Student: The target is the zinc-dependent sulfurtransferase SufU.

Target sequence: MDDLYRELILDHYQHPHHHGEIPEADITYEDSNPLCGDKIRFDIKVKNGIVEDVRFNGKGCAISQASASMLSDELVGKSLDEIKKLDKQFILDMLGIPLGPTRIKCALLPLKVVKAGAYGITTWPDEEDED

Starting minibinder: SSPERRMAEKVGAKALALARDPHEPPAFRREARRLHEALERLLAAGRFDPEEGFRLIKETAALARLSRDPSDRFFGEFFERRARELEREYLARR

Modelled complex:
Amino acid sequence: MDDLYRELILDHYQHPHHHGEIPEADITYEDSNPLCGDKIRFDIKVKNGIVEDVRFNGKGCAISQASASMLSDELVGKSLDEIKKLDKQFILDMLGIPLGPTRIKCALLPLKVVKAGAYGITTWPDEEDED
Amino acid sequence: SSPERRMAEKVGAKALALARDPHEPPAFRREARRLHEALERLLAAGRFDPEEGFRLIKETAALARLSRDPSDRFFGEFFERRARELEREYLARR
């Protein structure tokens, strides 16, 4: 099982899915993580409340880049309400490999960007666990 | 840009991430910073030196394999393998 997730992460890192820009995107947002120097932008096209297309770009560590690519696949076809419900555990399960504490922030940055762009929620997804 | 240069950019990002991880010992972080700065100088040079690139990539990969973070160790193994592949391809083109 770990080998399957490792292969998926390497594929997404080497051959990013949905890399690029959407010039007429409905949602565009960019943010950074100073702990690893990551900077990620998402462009999202929405039709009838459903994500029709997603592109991301930026630079950063391998975990943040793989996370952005894998998240892009997951977003297509979701409603904006479904995106609001995505959380830290979703990202960790999506990646499927062990992460140290600093790399968890790298993994979460793409979701942070998407939620901020879609709903203005600017807190880190792991801060949502304080309840 | 060349595959070698693109890999050096990616590995430079990893070196910076290693240097900034407060969970690593200071000696580890100092070495990661040295490698990051060396990669930045290589990338800023007017002409990219692929042999220096391969050397720095391999050194950074070796450091990543010593990380306390299992994902850093995983990517260290990948970068080491990829550097050897790219080096063979480069030498075949010379």
């Amino acid at each position: 099982m770990d080998d399957l997730y490792r292969e998926l992460i390497l594929d997404h890192y080497q051959h990013p899915h949905h890399h690029g820009e959407i010039p007429e995107a409905d949602i565009t947002y960019e943010d950074s993580n100073p702990l690893c120097g990551d900077k990620i932008r998402f462009d999202i096209k929405v039709k009838n409340g459903i994500v029709e297309d997603v592109r991301f770009n930026g630079k950063g560590c391998a975990i943040s880049q793989a996370s952005a690519s894998m998240l892009s696949d997951e977003l297509v076809g979701k409603s904006l309400d479904e995106i609001k419900k995505l959380d830290k555990q979703f990202i960790l399960d999506m990646l499927g490999i062990p992460l140290g504490p600093t790399r968890i922030k790298c993994a979460l940055l793409p979701l942070k960007v998407v939620k901020a762009g879609a709903y203005g929620i600017t807190t880190w997804p792991d801060e949502e666990d304080e309840d | 840009s060349s595959p070698e240069r693109r890999m050096a950019e990616k590995v430079g990002a990893k070196a910076l991430a290693l240097a900034r991880d407060p969970h690593e010992p200071p000696a580890f972080r100092r070495e990661a910073r040295r490698l990051h700065e060396a990669l930045e100088r290589l990338l800023a040079a007017g002409r990219f030196d692929p042999e220096e690139g391969f050397r720095l990539i391999k050194e950074t990969a070796a450091l990543a394999r010593l990380s306390r973070d299992p994902s850093d160790r995983f990517f260290g193994e990948f970068f080491e393998r990829r550097a050897r592949e790219l080096e063979r391809e480069y030498l075949a083109r010379r």

Tutor: All the structures and binding changes here are computed predictions, not measurements.

Student: What happens with A17R in the binder?

Tutor: Predicted affinity is much lower. A17, in the binder's first helix, rests against the target's C36 and makes a backbone hydrogen bond to its R103. With arginine, the model cannot place the binder reliably, so the new contacts are unknown. A long, charged side chain probably has no room here. The starting design remains the reference.

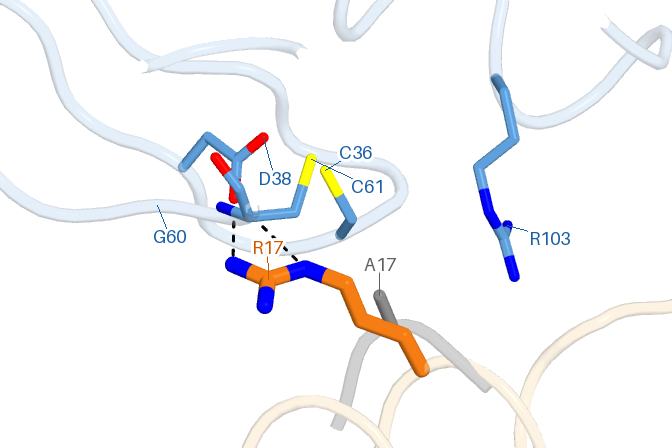
A17R near the target's C36, C61 and R103, with the old side chain in gray, the new one in orange and target residues in blue. In every panel, a dashed line is a polar contact in that particular model; some don't hold up in repeat predictions, and the text doesn't count them.

Student: And A17V at the same position?

Tutor: Computed binding goes down. Valine touches the target's C61 and R103, but alanine's contact with C36 and its backbone hydrogen bond are gone. The binder's D21 and D69 gain salt bridges to R103, evidently without making up the difference. Together with the arginine result, this suggests that the site suits a very small side chain. A17 stays.

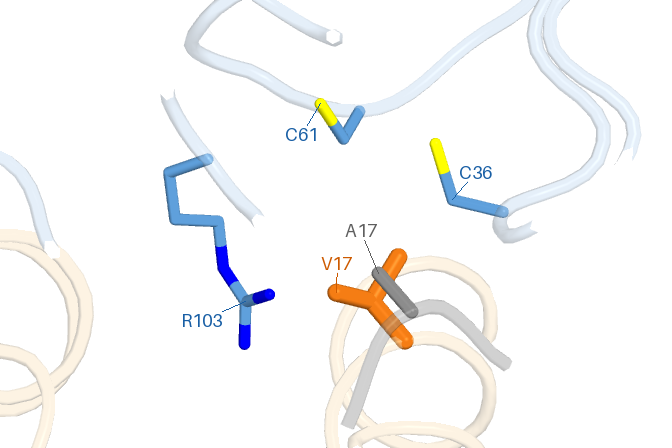
A17V with the target's C36, C61 and R103.

Student: What about L18V, next door?

Tutor: It is predicted to be tolerated, with essentially no change. Leucine and valine both only graze the target's R103, so shortening this side chain probably removes little from the interface. The reference keeps L18.

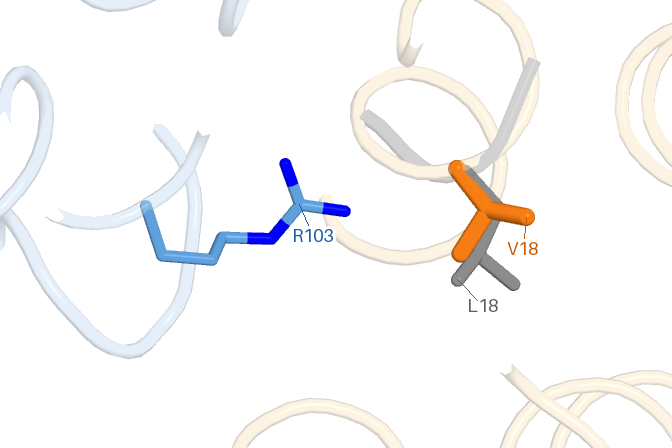
L18V beside the target's R103.

Student: How does a step combining L16I, R20M and F79V fare?

Tutor: It is predicted to destabilize the complex severely. In the reference, L16 brushes the target's C36 and G37, R20 lies against L35 and hydrogen-bonds to the backbone of P34, and F79, in the binder's fourth helix, meets Y13. The variant has no dependable docking arrangement. Methionine cannot donate arginine's hydrogen bond and valine has less reach than phenylalanine, but the blame cannot be divided. None is kept.

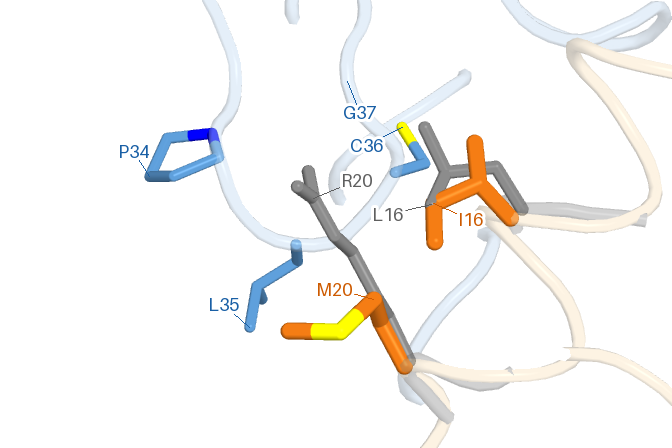
R20M and L16I, with the variant laid onto the earlier design's pose, near the target's P34, L35, C36 and G37.

Student: What does R47S do?

Tutor: Predicted affinity is about the same. Position 47 lies in a binder loop, and neither residue makes a lasting contact with SufU, which may be why the charge is dispensable. The reference is unchanged.

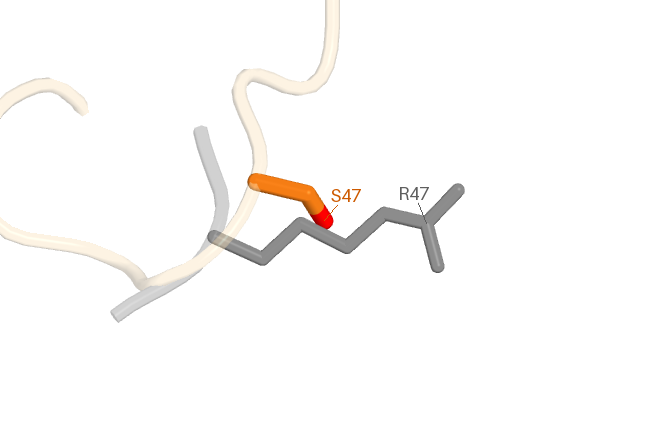
R47S, with no target residue close enough to be drawn.

Student: How about D69E?

Tutor: Computed binding goes down. D69, in the loop before the binder's fourth helix, hydrogen-bonds to the backbone of the target's G100 and sits against R103. The glutamate variant's placement is too uncertain to read contacts from. Since the charge is the same, the extra length is a plausible cause. D69 stays.

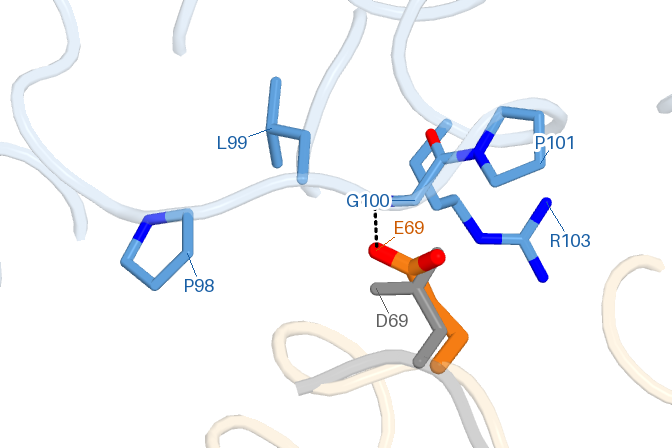
D69E near the target's P98, G100, P101 and R103.

Student: And K14H, in the first helix?

Tutor: Predicted affinity is much higher. Lysine holds its positive charge close to the target's R103, which is also positive. Histidine instead nestles against C61 and A62 and hydrogen-bonds to the A62 backbone. The binder's A13 also gains contact with the target's G60, and A17 with C61. The likely explanation is that a compact, mostly neutral ring relieves the repulsion while fitting the surface and offering a hydrogen bond. This variant becomes the reference.

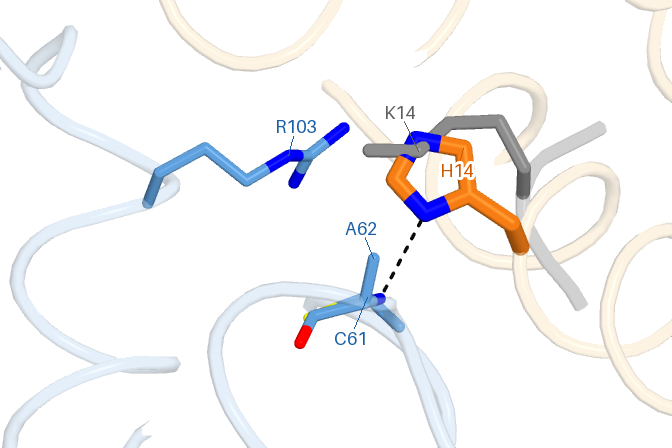
K14H with the target's C61, A62 and R103.

Student: What comes of K10V, H23L and F78L together?

Tutor: Computed binding drops sharply. V10 still touches the target's Y13 but lacks the hydrogen bond that lysine makes to its backbone in the reference. L23, in a binder loop, keeps the contact with P101 and adds T102. F78 spans L10, Y13 and Q14 on a target helix, whereas leucine reaches only L10.

The binder's F74 and F75 also lose the target's L10, and A17 loses C61, although P22 gains T102 and S71 gains contacts with P98 and L99. A looser hold on the target helix could explain the drop, but no single substitution is isolated. All are discarded.

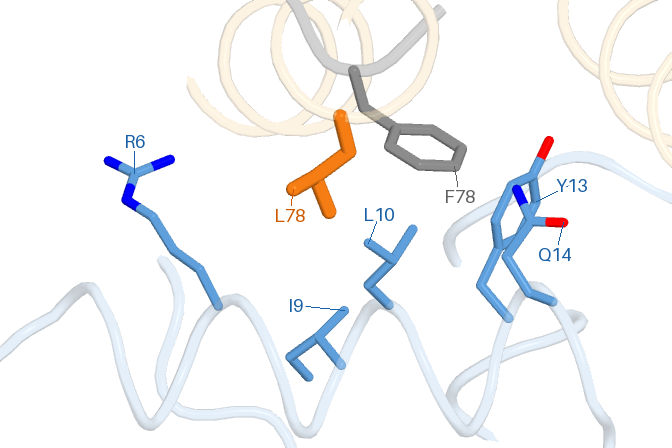
F78L with the target's R6, I9, L10, Y13 and Q14.

Student: What about L39F?

Tutor: Predicted affinity hardly moves. This position in the binder's second helix has no consistent contact with the target as either residue, so the ring apparently has nothing to add. L39 is retained.

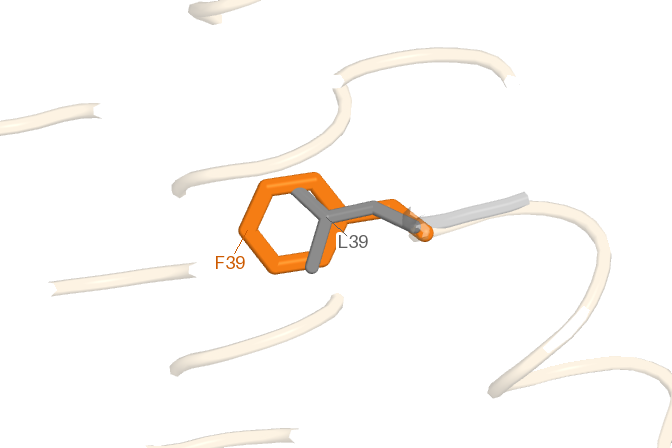
L39F, with no target residue within drawing range.

Student: And L16T with H23Y and F79V?

Tutor: The combination is predicted to be damaging. T16 skims the target's C36 and G37 as leucine does, and Y23 takes over histidine's contact with P101. The clearest local change is that V79 no longer reaches Y13. Elsewhere, A17 loses the target's C61, P70 loses L99, and contact with I9 passes from F75 to F74. Both steps containing F79V lower computed binding, which hints that the ring matters, though it is never changed alone. The reference stands.

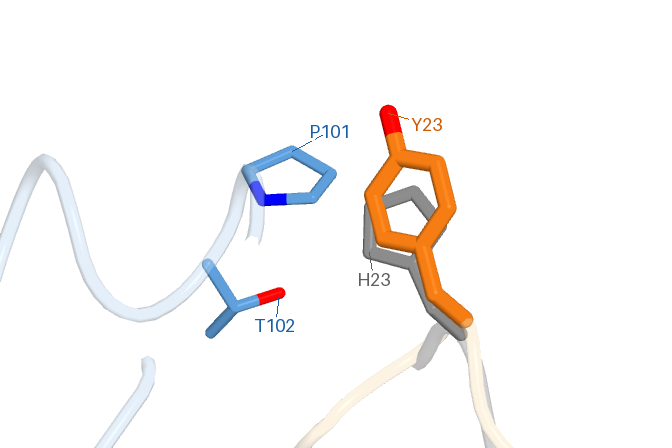
H23Y beside the target's P101 and T102.

Student: What is the result of K10R, A13K and F75Q?

Tutor: Predicted affinity is far lower. R10 stays against the target's Y13 without the backbone hydrogen bond. K13 trades alanine's contact with G60 for one with the target's K59, a like charge. F75 covers a largely hydrophobic patch of I9, L10, Y13, A62 and I63, while polar glutamine keeps only A62, hydrogen-bonding to its backbone.

The binder's H14 also loses its hold on C61 and A62. F74 gains the target's I9 and E77 forms a salt bridge with its R6, but these seem poor compensation. Any of the substitutions could contribute, and none is carried forward.

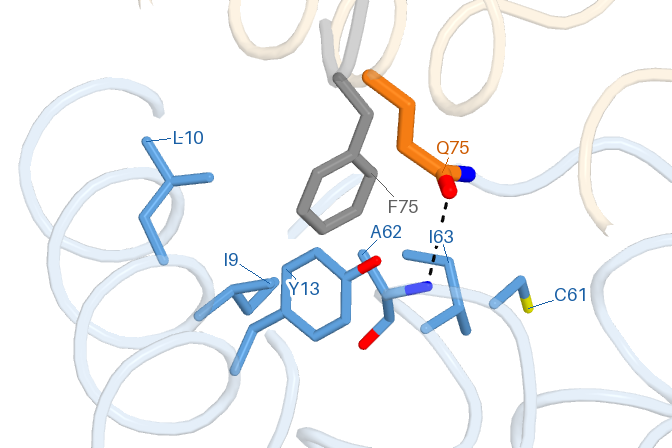
F75Q with the target's I9, L10, Y13, A62 and I63.

Student: What about R6E on the binder?

Tutor: The charge reversal is predicted to be tolerated, with no real gain or loss. Neither side chain engages the target persistently, which probably explains the indifference. The reference stays as it is.

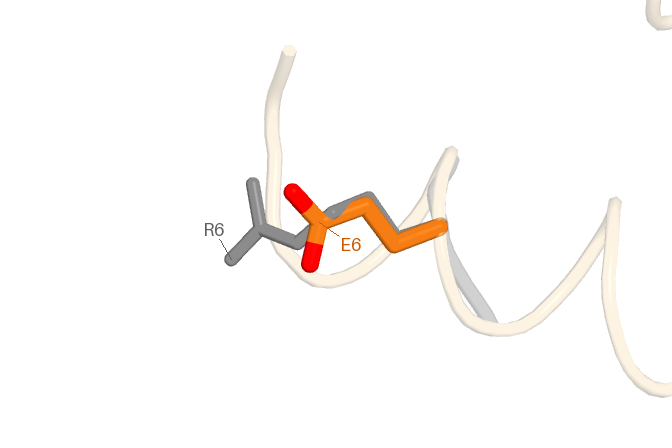
The binder's R6E, with no target residue near enough to show.

Student: How does K10M do by itself?

Tutor: Computed binding stays about level. Methionine gives up the hydrogen bond to the backbone of the target's Y13 but still lies against that residue. This suggests that lysine's long hydrocarbon stretch matters more than its charged tip. K10 remains in the reference.

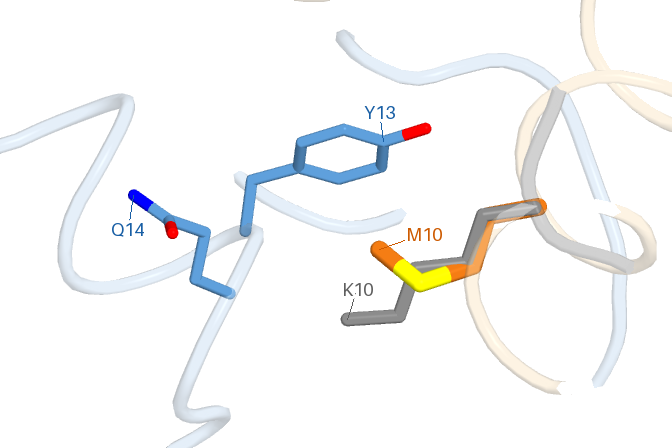
K10M beside the target's Y13 and Q14.

Student: And R20M, D21N and F75H in one step?

Tutor: They are predicted to destabilize the complex. M20 contacts the target's P34, L35 and C36 but loses arginine's hydrogen bond to P34. N21 preserves aspartate's hydrogen bond to T102, without the charge. H75 holds A62 and I63 but lets go of I9, L10 and Y13. In addition, A17 loses C36 and P70 loses L99. A more polar residue on the hydrophobic patch is one possible cause, inseparable here from the others. The set is dropped.

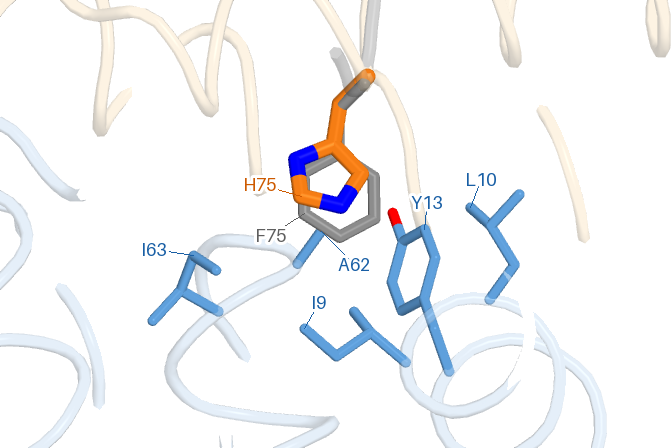
F75H with the target's I9, L10, Y13, A62 and I63.

Student: What do P25D, H36R and F75M give?

Tutor: Predicted affinity is higher, and this variant becomes the reference, with all three substitutions alongside H14. Binder positions 25, in a loop, and 36, in the second helix, have no stable target contact before or after. M75 keeps the target's L10, Y13 and A62 but loses I9 and I63, while A17 loses C61 and P70 loses L99.

The contacts therefore do not explain the gain. Flexible, nonpolar methionine may suit the patch, or the other substitutions may act through the binder's own structure, so none can take the credit alone.

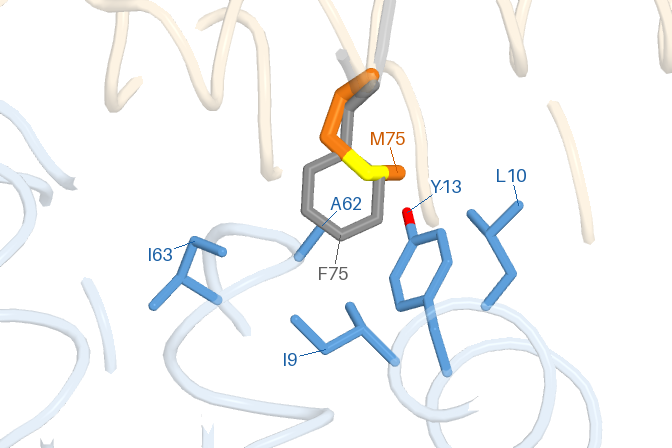
F75M with the target's I9, L10, Y13, A62 and I63.

Student: What happens with K10S?

Tutor: Computed binding goes down. Serine still touches the target's Y13 but lacks the hydrogen bond to its backbone. Methionine lacks it too and is tolerated in the earlier reference, so the likelier cause is that serine offers the tyrosine too little surface. K10 stays.

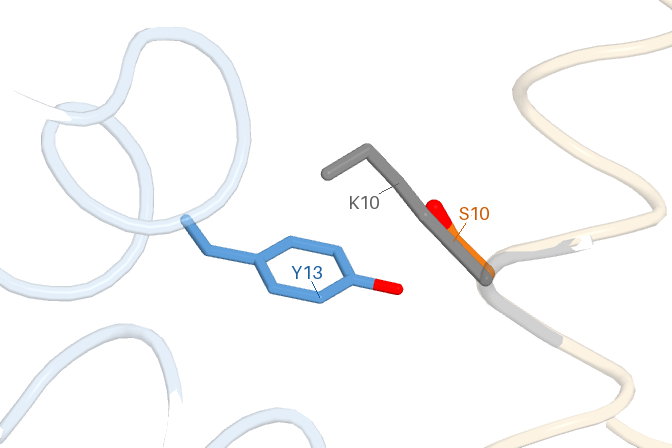
K10S beside the target's Y13.

Student: And D69E on this reference?

Tutor: Again, predicted affinity is lower. This time the contacts can be read: glutamate keeps both the hydrogen bond to the target's G100 and the contact with R103, but the neighboring binder residue P70 loses P98. Accommodating the longer side chain may shift the loop. D69 is retained.

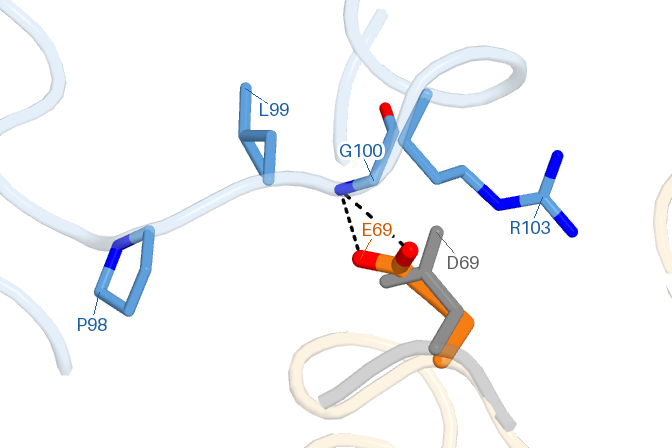
D69E with the target's P98, L99, G100 and R103.

Student: Which design is best overall?

Tutor: The one carrying K14H, P25D, H36R and F75M. Its predicted affinity is much higher than that of the starting design, and its interface is modelled with confidence.

Final sequence: SSPERRMAEKVGAHALALARDPHEDPAFRREARRLREALERLLAAGRFDPEEGFRLIKETAALARLSRDPSDRFMGEFFERRARELEREYLARR

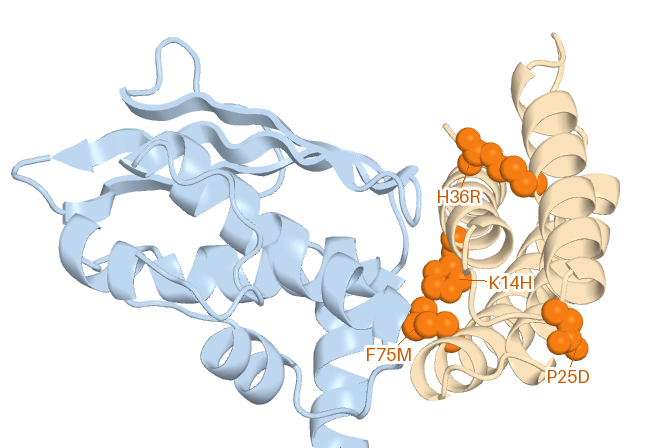
The whole final complex, with the target in pale blue, the binder in pale orange and the side chains that differ from the start as orange spheres.

Student: So what does SufU want from a binder?

Tutor: Along the binder's first helix, the predictions favor histidine at 14, against the target's C61 and A62, and alanine at 17, against C36. Position 10 prefers a long side chain, lysine or methionine, on the target's Y13. The binder's A13 meets G60, R20 bonds to the P34 backbone, and D21 and H23 bond to T102, though none of these is varied alone.

Around the target's R103, the favored design has acidic residues: a short aspartate at 69 and D72, which forms a salt bridge. The binder's F74, M75, F78 and F79 cover the target helix around L10 and Y13, and the combined steps suggest keeping them large and nonpolar. Binder positions 6, 18, 39 and 47 tolerate the substitutions tried.

The predictions argue against lysine at 14 beside R103, extra bulk at 17, serine at 10 and glutamate at 69, and, less certainly, against polar residues at 75 or smaller ones at 78 and 79.